Designing a nanobody against a bacterial PepSY domain-containing protein

The site on this bacterial PepSY domain-containing protein mixes hydrophobic side chains with acidic and basic ones, across a short helix and the loops around it. A binder has to cover the greasy parts without stranding charged groups away from water or a partner.

Target sequence: MRTALLSLLCFAATLHADVFTFRRVISDTIGKTFYFGVTGEGLLKTPIWKADADSPPLAPRKADQLATEKFRQLISDAAEWKRERITLEDADDGLHWIYIVRFTYAGISAGLPPFLDVVVLMDGTVVEPKVRENK

Starting nanobody: QVQLVESGGGLVQAGGSLRLSCAASGFTFSDSIMWWYRQAPGKEREWVAAITPDGSKAWYADSVKGRFTISRDNAKNTVYLQMNSLKPEDTAVYYCNVRLFGAGPDGTDYWGQGTQVTVSA

Structure prediction before any mutation:
């Protein structure tokens, strides 16, 4: 049984389990798969970023702080990682945006270093992931 | 003060139609996502539909998709729910909802008093 097949089935089961109507972020790293599900209701109940506003409802610095706190809870060797980027992503309505904060392993690794994305909503909510051990 | 007043509920036979209205005041209606929720006896309140401030995009719960249509008239500060092909399981109190944000990131939900929809077999 291959990890890819289990990941696909987990995707479908999670989606059909009524948790996700809008957006999902997945990071497959360090022998684990992290699934950040953002429900349609949950997302649509966050502040919008109006087209005439220069700044998003939540400051990037605050999103970084919140994501870093969550990241340290998820990864036991967090000091060996660094924040690589903060990305603003449109939730396909031009109104609701999310932060995706990427942390990358900064130690020695074979091939591309592992990463973990943490999702922060415009109301400051940090999305709680579902975590599965890879085989 | 924020007010939301639902109307248009009633008793209807399965397969019938109803149109709900929600008159809104006390906030900038045209800047807000508007929502319909419902609550059946003994069940938790659940979302039904949502619509963008300009009315250009709408979302529906899977249980009502294809049967219900949300719309709004920003000149009248009113949001509507057209309910077609009604089923007994649509029986509930229907609520209009808005979440408004102050200075911080947390929002406050405002609810109307609700309007009863009863669908007989």
């Amino acid at each position: 049984m291959r990890t890819a097949l289990l990941s696909l089935l987990c995707f479908a089961a999670t989606l059909h389990a009524d948790v996700f109507t809008f957006r999902r972020v997945i990071s497959d790293t360090i022998g684990k798969t992290f699934y950040f599900g953002v429900t349609g209701e949950g997302l649509l109940k966050t502040p919008i970023w109006k087209a005439d506003a220069d700044s998003p409802p939540l400051a990037p610095r605050k999103a970084d702080q919140l994501a870093t706190e969550k990241f340290r809870q998820l990864i036991s060797d967090a000091a060996e990682w660094k924040r690589e980027r903060i990305t603003l992503e449109d939730a396909d309505d031009g109104l609701h945006w999310i932060y995706i904060v990427r942390f990358t392993y900064a130690g020695i690794s074979a091939g591309l270093p592992p990463f973990l994305d943490v999702v922060v909503l415009m109301d400051g909510t940090v999305v709680e992931p579902k975590v599965r051990e890879n085989k | 003060q924020v007010q939301l007043v639902e109307s248009g509920g009633g008793l209807v036979q399965a397969g019938g139609s109803l149109r709900l209205s929600c008159a809104a005041s006390g906030f900038t209606f045209s800047d807000s996502i508007m929502w319909w929720y419902r609550q059946a006896p003994g069940k938790e309140r659940e979302w039904v539909a949502a619509i963008t401030p300009d009315g250009s995009k709408a979302w529906y719960a899977d249980s009502v998709k294809g049967r219900f249509t949300i719309s709004r008239d920003n000149a009248k500060n009113t949001v509507y729910l057209q309910m077609n092909s009604l089923k007994p399981e649509d029986t509930a109190v229907y609520y209009c909802n808005v979440r408004l944000f102050g200075a911080g990131p947390d929002g406050t939900d405002y609810w109307g008093q609700g309007t009863q929809v009863t669908v007989s077999a």

Numbering runs sequentially along each chain and follows no antibody scheme. Every structure here is computed, and every effect comes from comparing predictions, with nothing measured.

At the start, the binder's W35 lies against E41, L44 and K45 of the target helix, and its Y37 hydrogen-bonds to E41. Binder residues N97, R99 and D109 gather around target K45.

1. Does R to W at position 99 confer improved recognition of the target? No, predicted recognition worsens greatly. In the starting design, this CDR3 arginine rests against target K45 and hydrogen-bonds to its backbone, despite their like charges. The variant has no reliably modelled binding position. A rigid indole probably cannot reproduce the reach and hydrogen bonding of arginine.

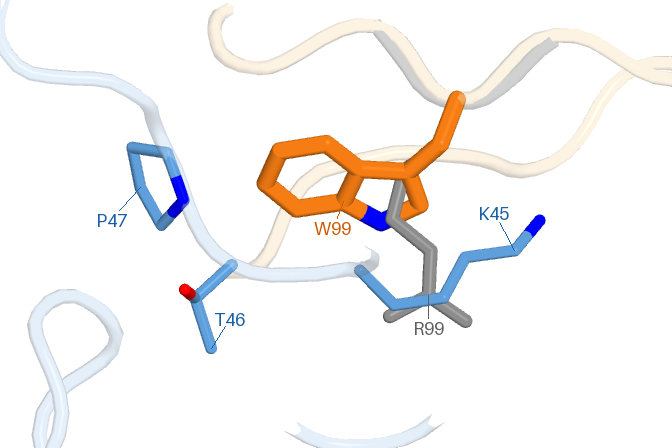
R to W at position 99, overlaid on the earlier pose, with the old side chain in gray, the new one in orange and target K45, T46 and P47 in blue. Here and below, any dashes link polar atoms that lie close in one sampled model; some don't hold up in repeat predictions, and the text doesn't count them.

2. If I to W at position 33 and K to H at position 57 are made together, would you call the result a stronger or weaker binder? Much weaker, by prediction. In the running best, I33 of CDR1 touches target H96, and K57 of CDR2 hydrogen-bonds to the backbone of target D92. The variant cannot be placed with confidence. Tryptophan may be too bulky or histidine too short, but their effects cannot be separated.

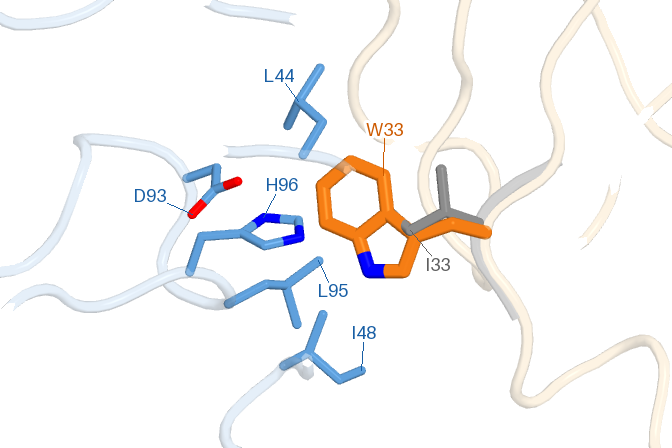
I to W at position 33, overlaid on the earlier pose, near target L44, I48, L95 and H96.

3. Would I to H at position 33, alone, tighten or loosen the grip on the target? It is predicted to loosen it greatly. A polar ring replaces the branched hydrocarbon beside target H96, and no dependable arrangement of the complex emerges. This mutation isolates position 33, which seems to favor the shape and hydrophobicity of isoleucine.

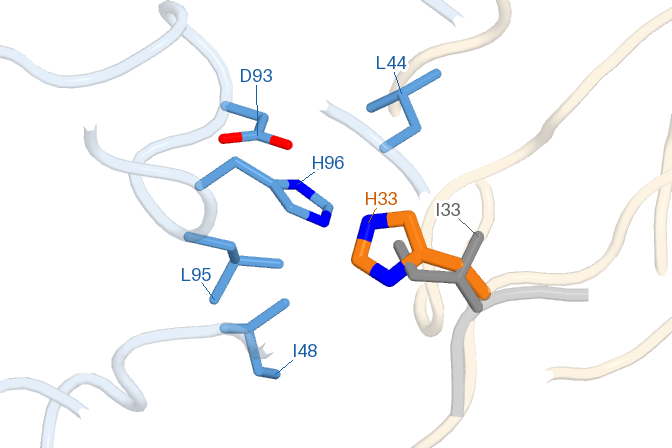
I to H at position 33, with target L44, I48, L95 and H96.

4. What's the verdict on A to F at position 50 with W to N at position 59? Unfavorable, with far weaker predicted binding. Both sit in CDR2, where A50 makes no consistent target contact and W59 covers target L44 and D93. The variant's placement is uncertain. Phenylalanine could crowd its neighbors and asparagine could leave L44 uncovered, so either may be responsible.

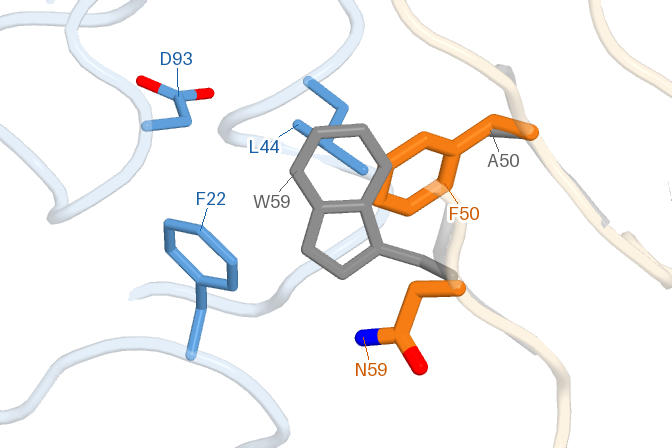
A to F at position 50 and W to N at position 59, overlaid on the earlier pose, with target F22, L44 and D93.

5. Assume I to T at position 33 and K to L at position 57 are introduced. Is binding predicted to drop? Yes, steeply. Where I33 sits against target H96, T33 only grazes target L44, I48 and H96. Binder L57 leans on target D93 but cannot make lysine's hydrogen bond to the D92 backbone. A new hydrogen bond from binder Y37 to target K45 apparently fails to compensate, and neither mutation can be blamed alone.

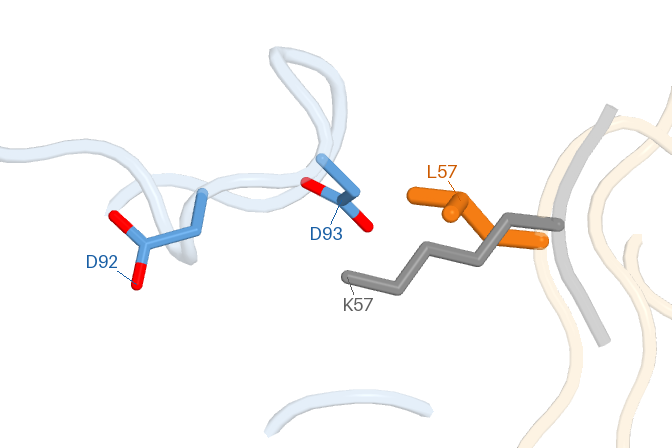
K to L at position 57, with target D92 and D93.

6. Does W to Y at position 35, with F to V at position 101, improve recognition of the target? No, computed recognition is far worse. W35 of CDR1 spans target E41, L44 and K45, while F101 of CDR3 lies on target T46 and P47. Both replacements are smaller, so lost packing at either position is a plausible cause, though the variant's structure is too uncertain to show it.

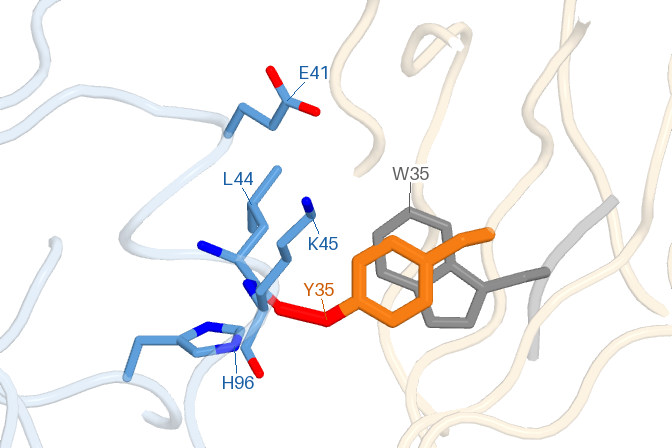
W to Y at position 35, with target E41, L44, K45 and H96.

7. If T to Y at position 52 and W to L at position 59 are made, would you expect a stronger or weaker binder? Stronger, by prediction. In CDR2, T52 touches only target L95, whereas Y52 also reaches L44 and D93 and hydrogen-bonds to the latter. Binder L59 gives up tryptophan's contact with target D93, keeps L44 and adds A17 and G40. Elsewhere, binder I33 shifts from target H96 to L44, binder P53 meets target L95, and framework K65 forms a salt bridge with target D18. Moving the aromatic bulk may let the loop settle more closely, but the credit belongs to the pair. Both mutations enter the running best.

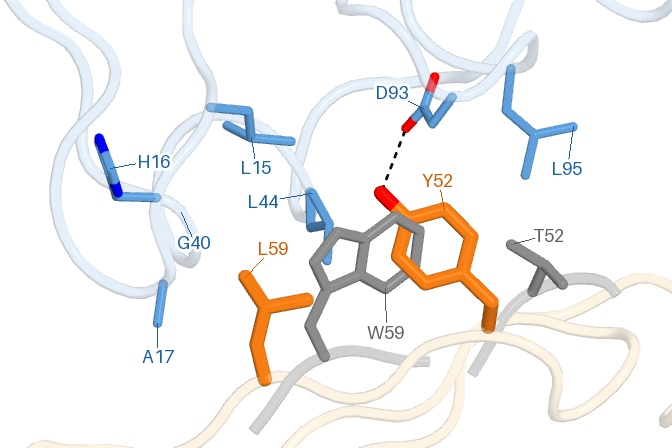
T to Y at position 52 and W to L at position 59, with target A17, G40, L44, D93 and L95.

8. Would Y to D at position 52, with R to K at position 99, tighten or loosen the grip? The modelled grip loosens greatly, and no trustworthy complex forms. Aspartate removes the ring lying on target L44 and L95 and would put a negative charge near target D93. Lysine keeps arginine's charge but may miss its hydrogen bond to the target K45 backbone. Either change could account for the loss.

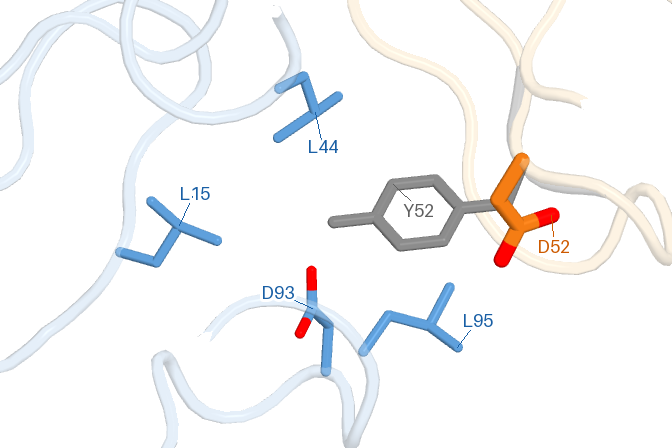
Y to D at position 52, overlaid on the earlier pose, with target L15, L44, D93 and L95.

9. What's the verdict on G to Y at position 104? Unfavorable, with weaker predicted binding. This CDR3 glycine just brushes target P57 and P47, and tyrosine finds no lasting contact despite its size. Packing also disappears between binder W47 and target E41, binder P53 and target L95, and binder L59 and target G40. Glycine may permit a loop shape that helps seat the whole nanobody.

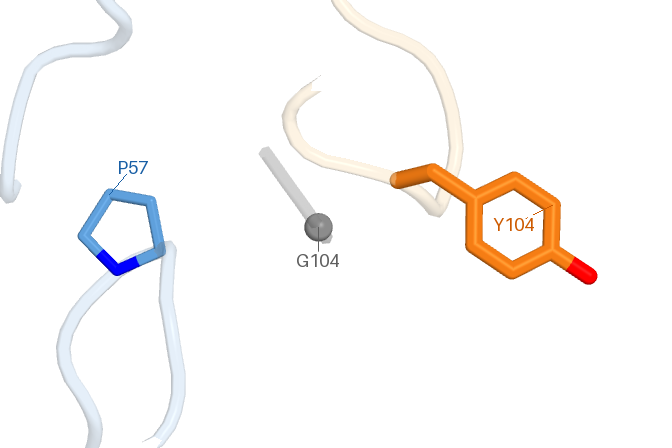
G to Y at position 104, with target P57.

10. Assume P to S at position 105 is introduced. Is binding predicted to drop? Yes, it is. The CDR3 proline rests on target L58 and D123, while serine keeps only D123, and binder L59 loses touch with target G40. Proline's ring probably supplies both a nonpolar surface for L58 and useful stiffness in the loop.

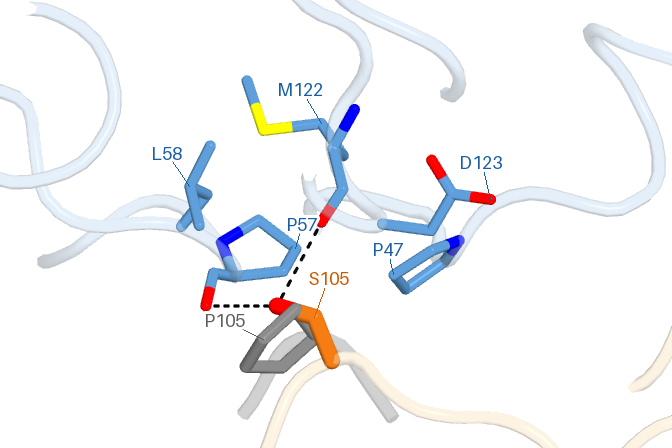
P to S at position 105, with target P47, P57, L58, M122 and D123.

11. Does R to Q at position 99 confer improved recognition? No, predicted recognition falls sharply, leaving no convincing bound structure. Glutamine removes the like charge beside target K45 and can still donate hydrogen bonds, but it is shorter than arginine. Taken with the tryptophan variant, this suggests that arginine's packing and backbone hydrogen bond outweigh any repulsion.

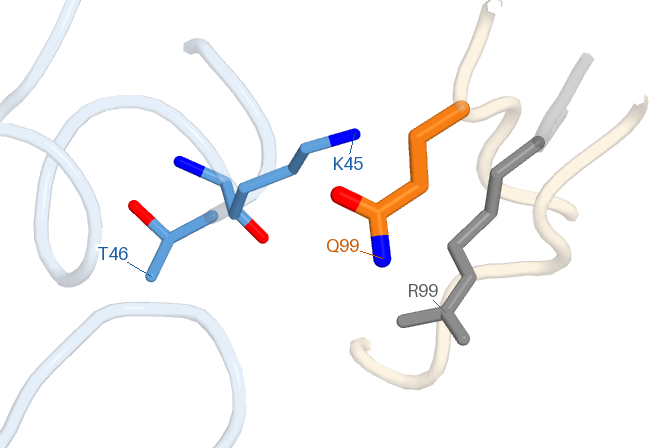
R to Q at position 99, with target K45 and T46.

12. If P to M at position 53 is made, would you call the result a stronger or weaker binder? Stronger, as computed. This CDR2 proline touches target L95, and methionine keeps that contact while extending to target I48. A longer, flexible, nonpolar side chain seems to cover this hydrophobic patch more fully. M53 joins Y52 and L59 in the running best.

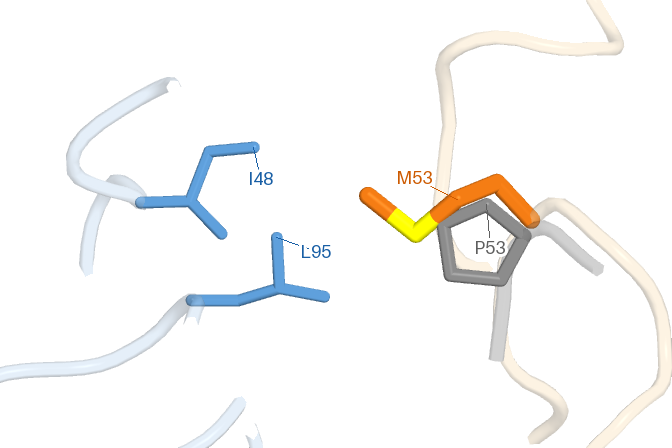
P to M at position 53, with target I48 and L95.

13. Would L to I at position 59 tighten or loosen the grip? Likely neither, as predicted binding is about the same. Both isomers lie against target G40 and L44, which suggests that the branching of the side chain matters little here. The running best keeps leucine.

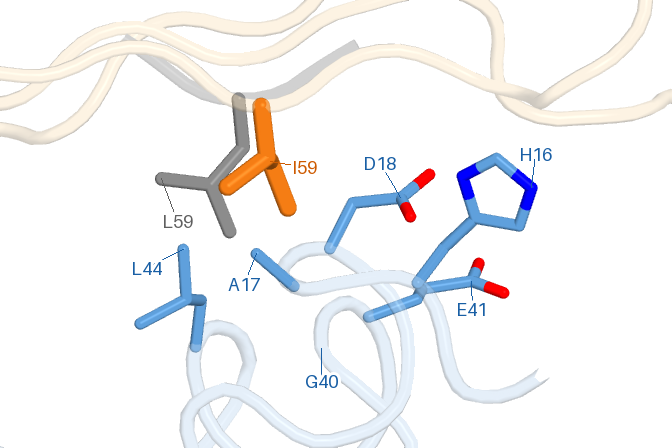
L to I at position 59, with target A17, D18, G40, E41 and L44.

14. What's the verdict on Y to N at position 52? Unfavorable, with far weaker computed binding. Binder Y52 covers target L44, D93 and L95 and hydrogen-bonds to D93, whereas the variant has no well-defined fit. Asparagine can form hydrogen bonds, but probably lacks the reach and surface needed here. The starting design does manage with a small threonine, perhaps because its W59 covers target D93 instead.

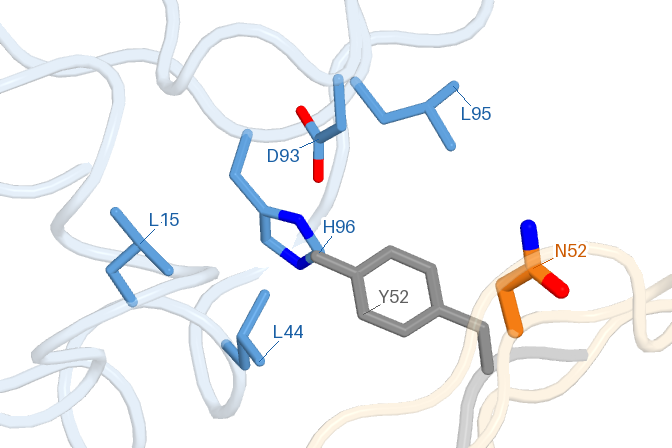
Y to N at position 52, with target L44, D93, L95 and H96.

15. Assume I to T at position 33 and R to D at position 99 are introduced. Is binding predicted to drop? Yes, by a wide margin. Threonine offers target L44 less nonpolar surface than I33 does. Aspartate might attract target K45, but its side chain cannot donate arginine's hydrogen bond to the backbone. With the variant's position unresolved and both mutations made together, the cause remains uncertain.

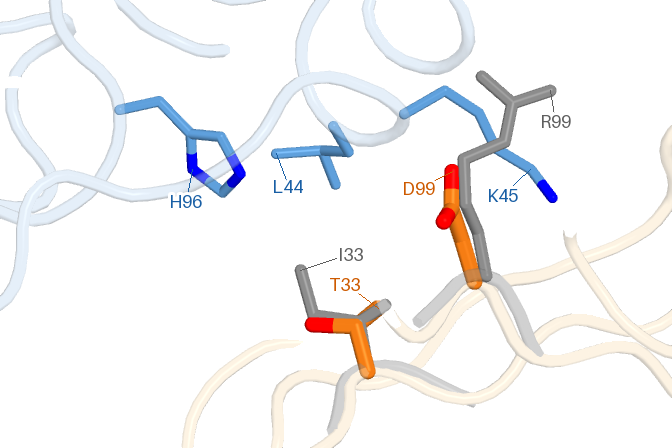
I to T at position 33 and R to D at position 99, overlaid on the earlier pose, with target L44, K45 and H96.

The best design overall carries T to Y at position 52, P to M at position 53 and W to L at position 59. Its interface is modelled with confidence, and it is predicted to bind better than the starting nanobody.

Final sequence: QVQLVESGGGLVQAGGSLRLSCAASGFTFSDSIMWWYRQAPGKEREWVAAIYMDGSKALYADSVKGRFTISRDNAKNTVYLQMNSLKPEDTAVYYCNVRLFGAGPDGTDYWGQGTQVTVSA

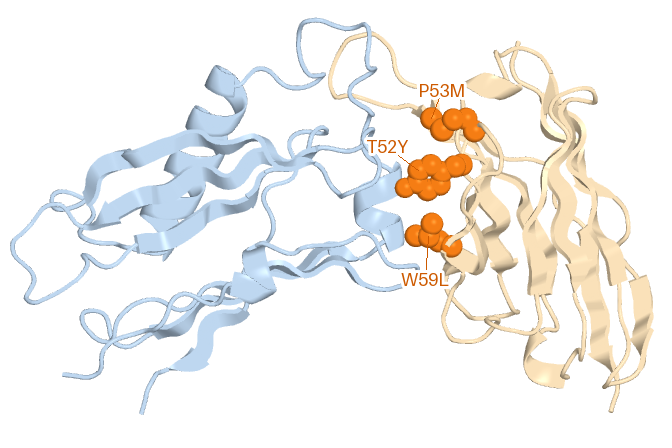
The final complex, with the target in pale blue, the binder in pale orange and the side chains that differ from the start as orange spheres.

The predictions favor a binder that surrounds the target helix with aromatic and polar groups. Binder W35, Y37 and W47 meet target E41, while N97, R99 and D109 engage target K45 through hydrogen bonds and a salt bridge. Of these, only R99 is tested alone, and arginine is preferred despite the neighboring positive charge.

Around target L44, I48, D93 and L95, the favored binder has isoleucine at 33, a hydrogen-bonding aromatic such as tyrosine at 52, a long nonpolar side chain at 53 and, alongside that tyrosine, leucine or isoleucine at 59. In CDR3, it keeps F101 over target T46 and P47, glycine at 104 and proline at 105. The predictions argue against replacing R99 on charge grounds alone, putting polar residues at 33, exchanging Y52 for a short polar side chain, or adding bulk at 104.